Side-chain swaps in a nanobody against an HTH IS21-type domain

The starting design is a 114-residue nanobody that sits against a helical face and adjoining loops of an HTH IS21-type domain-containing protein from Actinomycetota. All structures and binding effects here are computed from models, and none is measured.

Target: MELYQSIRNAVSKEGLSIRATAKEFKVHRREVRRALASAIPPERKTTIKMRPKLGPYESTIRAWLTEDLKVPKKQRHTATRIWQRLVDECGADVSVSAVRVMVRELRS

Starting nanobody: DVQLQESGGGLVQAGGSLRLSCAASGSVLSLDVMGWWRQAPGKEREFVARIDKYGSTRLADSVKGRFTISIDSAENTLALQMNRLKPEDTAVYYCFALRGTIYWGQGTQVTVSS

A model of the two together, with the target as the first chain:
Amino acid sequence: MELYQSIRNAVSKEGLSIRATAKEFKVHRREVRRALASAIPPERKTTIKMRPKLGPYESTIRAWLTEDLKVPKKQRHTATRIWQRLVDECGADVSVSAVRVMVRELRS
Amino acid sequence: DVQLQESGGGLVQAGGSLRLSCAASGSVLSLDVMGWWRQAPGKEREFVARIDKYGSTRLADSVKGRFTISIDSAENTLALQMNRLKPEDTAVYYCFALRGTIYWGQGTQVTVSS
């Protein structure tokens, strides 16, 4: 299996991001994109999880969840409270459902 | 740690325009979100506008169609173009930025006379 095919499989079949694939294969991201541009898409699951609205807030959510580990469980953020803070303090335009999903993923 | 410095505030007649700028100590392109909040005397802080690292913008309903937010990467600044200013826009305007933590500027006064 050639290098470009292995790169395409990492993205399409294993769901790695372009950045993670570049790191895994020790190549520049443009080489990953070149491999993807030269291939027929795989016939099975090719979905890469995209969060254009919520992605800019991920590092802040991680920071708040990390701070929560320093306090009793009763004082920790709910996902709804995190959503409220993103909207009220950070100008986010996101659904509470998207925030709940991300919080669940970041806590796991 | 991000240092933010606002400029461009002042006194303007109703219907006039002002352009606020916010300089950041690091690259503005390294920030996840930048934006503006304002606080009028005796009121709570109010969201005005933000732009994220993908270029997506949001403006408060009260300023839509009148204000424009942008990044000037060559100058390494955030800008707020404020047109058709009303006395109700009188406030201290704060620049904010987001990178794991929320960072605030010192604020710049905007006064709109009738």

Numbering is sequential along each chain. The nanobody's CDR1 and CDR2 meet the target around P56 and Y57, with CDR2 also hydrogen bonding to the backbone of target G91 and A92. CDR3 covers target Y57, T60, E89 and C90, while framework residues W37 and F47 lie against target D88, E89 and G91. Every swap is in the nanobody, and each mutant is compared with the current lead, initially this design.

In CDR1, D32 rests on target P56 and hydrogen bonds to S59, while V33 touches target Y57. What do D32E and V33I do together?

Result: The mutant ranks far worse and cannot be placed reliably on the target. Both side chains grow by a carbon, which may crowd a close fit, but their effects cannot be separated.

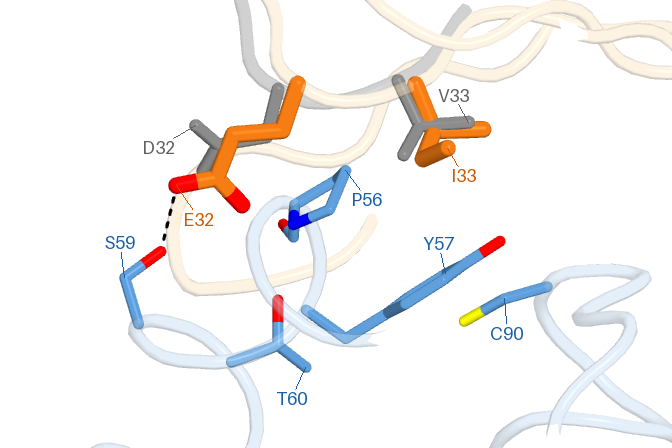
D32E and V33I near target P56, Y57 and S59, with old side chains gray, new ones orange and target residues blue. Only one of the repeated predictions is pictured each time, with dashes for its possible hydrogen bonds; some don't hold up in repeat predictions, and the text doesn't count them.

Y54 in CDR2 lies against target P56, and L98 in CDR3 contacts target Y57, T60 and C90. How does Y54R with L98F fare?

Result: Binding is predicted to be far weaker, with no dependable pose. Losing a ring against proline or adding bulk at 98 could each be responsible.

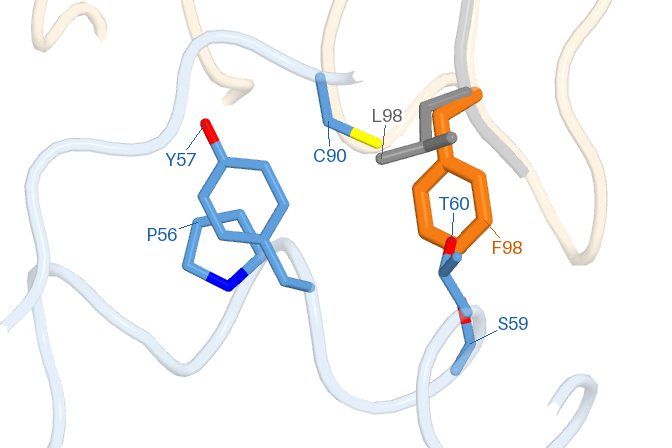
L98F laid onto the earlier pose, near target Y57, T60 and C90.

F96 in CDR3 rests against target C90. What happens with F96W?

Result: This mutant ranks better and becomes the current lead. W96 keeps the C90 contact, while nanobody I102 loses its firm contact with that cysteine. The broader indole may cover this nonpolar spot more fully.

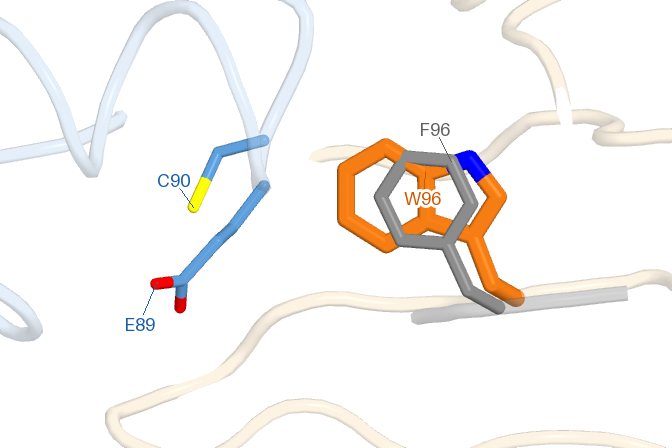
F96W beside target E89 and C90.

The nanobody's K53, in CDR2, only grazes target P56. What is the effect of K53I?

Result: It is expected to be a weaker binder. I53 makes no consistent contact with the target, and losing so faint a touch does little to explain the drop.

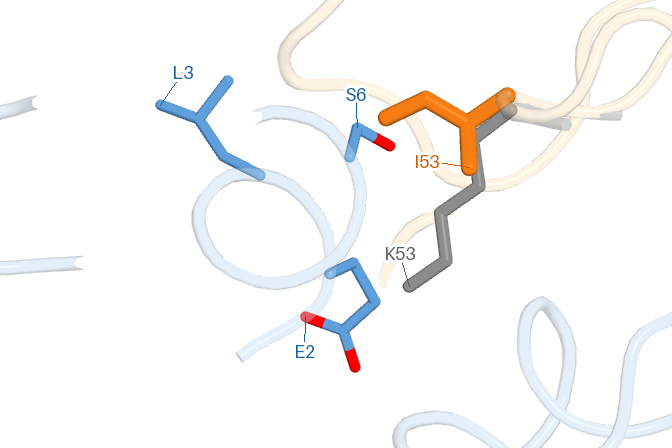
K53I with the old binder laid onto the new pose, showing target E2, L3 and S6.

L98 still contacts target Y57, T60 and C90. How does L98F do alone?

Result: The mutant ranks far worse, and its placement is uncertain. This swap is damaging even without Y54R, probably because a rigid ring fits poorly in the space leucine fills.

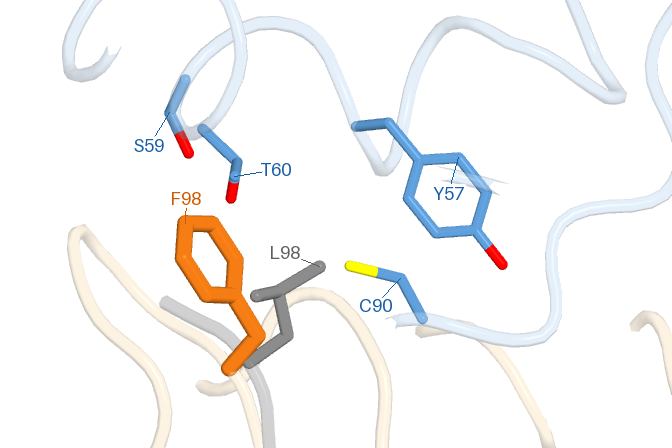
L98F laid onto the earlier pose, among target Y57, S59, T60 and C90.

What follows from pairing Y54R, at the contact with target P56, with L98G, at the contact with target Y57, T60 and C90?

Result: Far weaker binding is predicted, again without a trustworthy pose. Glycine removes the nonpolar side chain and may loosen CDR3, though the arginine could share the blame.

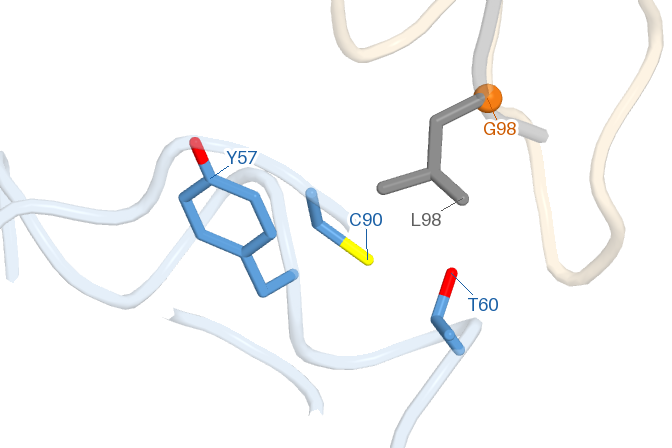
L98G laid onto the earlier pose, near target Y57, T60 and C90.

L29 in CDR1 has no regular target contact, and W96 touches target C90. How does L29S with W96F compare?

Result: It ranks worse. S29 makes no regular contact either, F96 touches C90, and nanobody I102 regains its C90 contact. Undoing the earlier gain at 96 is the likeliest cause, although L29S is not tested alone.

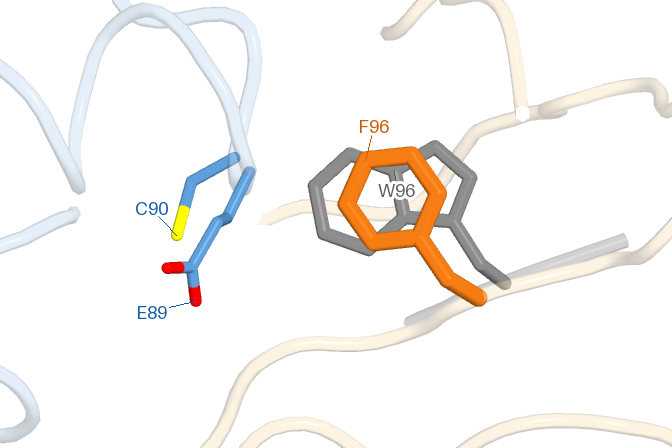
W96F beside target E89 and C90.

V33 leans on the ring of target Y57. What does V33S do?

Result: A much weaker binder is expected, with no settled pose. A small polar side chain probably cannot replace valine's nonpolar contact with the ring.

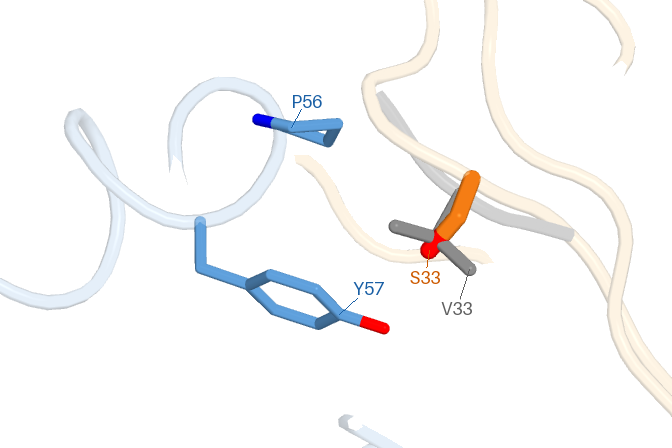
V33S laid onto the earlier pose, near target P56 and Y57.

The nanobody's D52, in CDR2, sits against target P56. How does D52L fare?

Result: This mutant is predicted to bind more weakly. Yet L52 touches both target P56 and Y57, and the backbone of nanobody G100 gains a hydrogen bond to target S59. The contacts do not explain the loss, though a short polar side chain may better support the CDR2 turn.

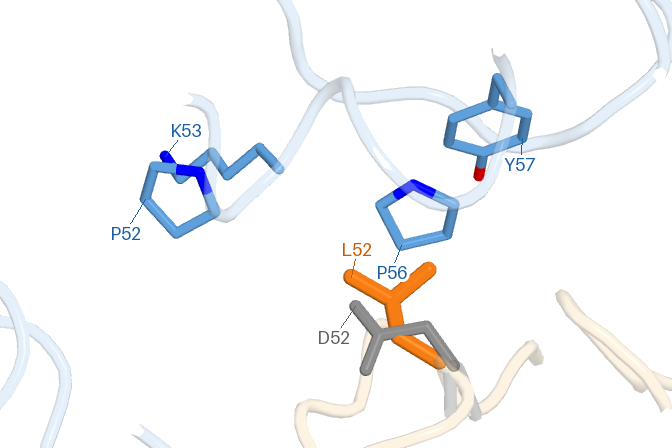
D52L with the old binder laid onto the new pose, near target P52, K53, P56 and Y57.

What happens when L98, set among target Y57, T60 and C90, takes the swap L98E?

Result: The design ranks far worse and has no reliable placement. Burying a carboxylate in this largely nonpolar site would cost it water without offering a positive partner.

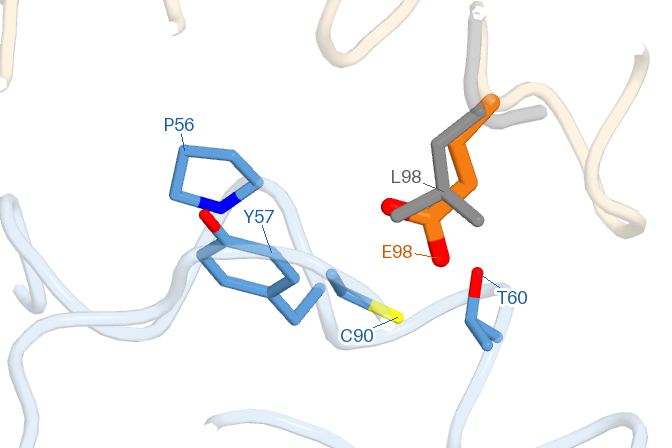
L98E laid onto the earlier pose, near target Y57, T60 and C90.

In the nanobody's CDR2, D52 touches target P56, while S56 has no consistent target contact. What do D52T and S56D do together?

Result: The mutant is predicted to bind more tightly and becomes the current lead. T52 keeps the P56 contact, and D56 lies against target K53 and forms a salt bridge with it. That charge pair is a plausible reason, but neither swap is isolated.

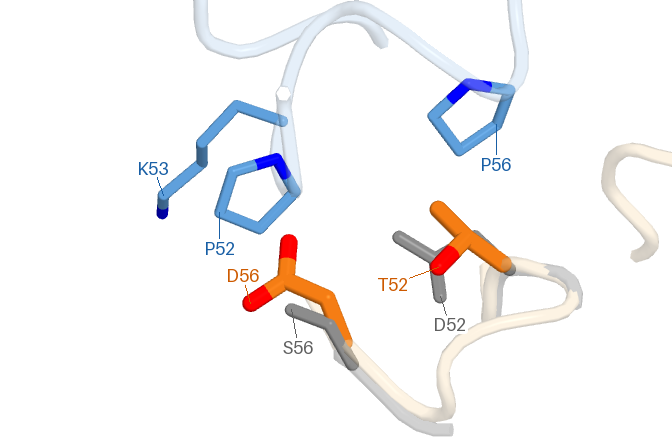
D52T and S56D near target P52, K53 and P56.

R58 in CDR2 hydrogen bonds to the backbone of target G91. What is the effect of R58N?

Result: It ranks worse. N58 still bonds to G91, but the salt bridge between nanobody D56 and target K53 disappears. The shorter side chain may shift how CDR2 sits.

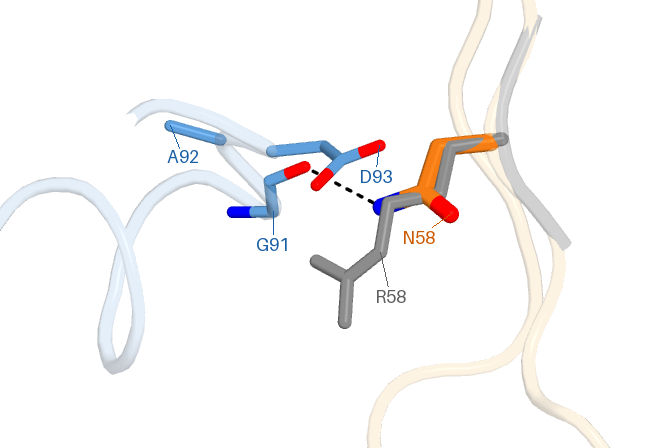
R58N with the old binder laid onto the new pose, near target G91, A92 and D93.

Y54 now lies against target P52 and P56, and L98 still contacts target Y57, T60 and C90. How does Y54A with L98I compare?

Result: Predicted binding is far weaker. A54 only brushes P52, I98 misses T60, and nanobody D56 loses target K53. New contacts, from nanobody W37 to target D88 and from the G100 backbone to target S59, do not compensate. Either swap could have loosened the fit.

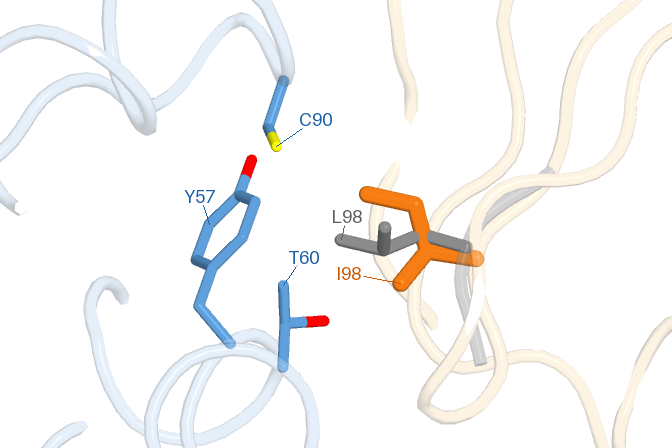
L98I among target Y57, T60 and C90.

I102 in CDR3 now makes only glancing contact with target E89 and C90. What does I102S do?

Result: It is expected to be a stronger binder and becomes the current lead. S102 has no regular target contact, so no new interaction explains the gain. Removing an underused hydrophobic group near a glutamate may help.

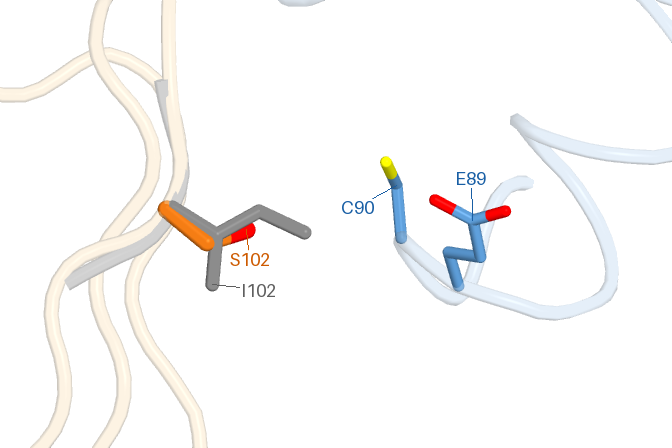
I102S near target E89 and C90.

Y54 continues to cover target P52 and P56. How does Y54R do alone?

Result: The mutant ranks far worse. R54 makes no lasting target contact, and nanobody D56 loses both its contact and its salt bridge with target K53. The flat ring probably braces CDR2 against the prolines, and a positive charge may be unwelcome near target R51 and K53.

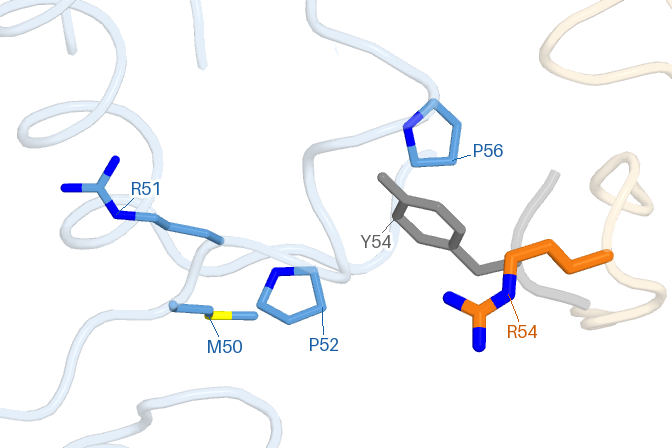
Y54R near target M50, R51, P52 and P56.

The backbone of G100 in CDR3 hydrogen bonds to target T60. What happens with G100S?

Result: Its ranking is about the same, so the current lead stays. S100 keeps the bond, which uses the backbone and apparently tolerates a small side chain.

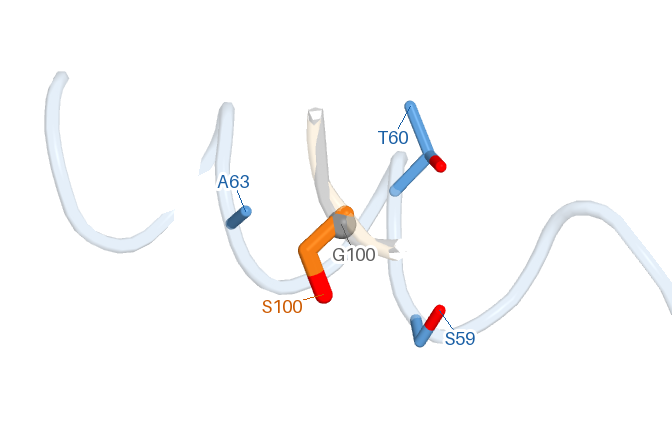
G100S near target S59, T60 and A63.

The best design carries D52T, S56D, F96W and I102S. It ranks far better than the start, and its interface is modelled with confidence.

Final nanobody: DVQLQESGGGLVQAGGSLRLSCAASGSVLSLDVMGWWRQAPGKEREFVARITKYGDTRLADSVKGRFTISIDSAENTLALQMNRLKPEDTAVYYCWALRGTSYWGQGTQVTVSS

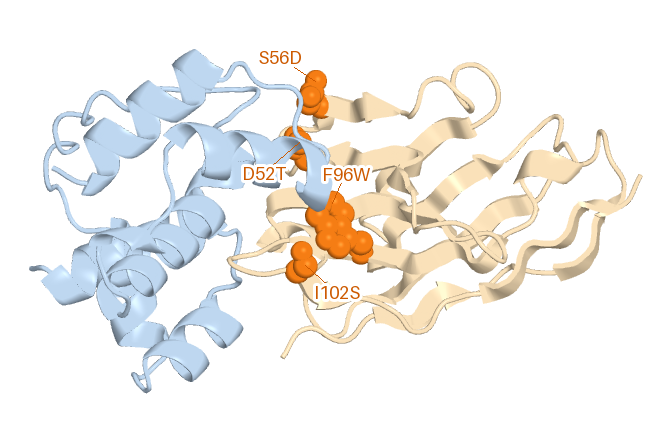
The final complex, with the target pale blue, the nanobody pale orange and side chains that differ from the start as orange spheres.

The predictions favor a closely fitted nonpolar core over target Y57, T60 and C90. This means leucine at nanobody position 98, valine at 33 and tryptophan rather than phenylalanine at 96. Every mutant that alters 33 or 98 ranks far worse, although only V33S, L98F and L98E are tested alone.

Around that core, the models favor nanobody Y54 against target P52 and P56, and T52 together with an aspartate at 56 that reaches target K53. The best design also keeps hydrogen bonds from nanobody D32 to target S59, from R50 to target Y57 and G91, and from R58 to target G91. Serine is preferred to isoleucine at nanobody position 102, and either glycine or serine serves at 100. The nanobody swaps to avoid, by these predictions, are a ring or a negative charge at 98, serine at 33, arginine at 54, asparagine at 58, leucine at 52 and isoleucine at 53.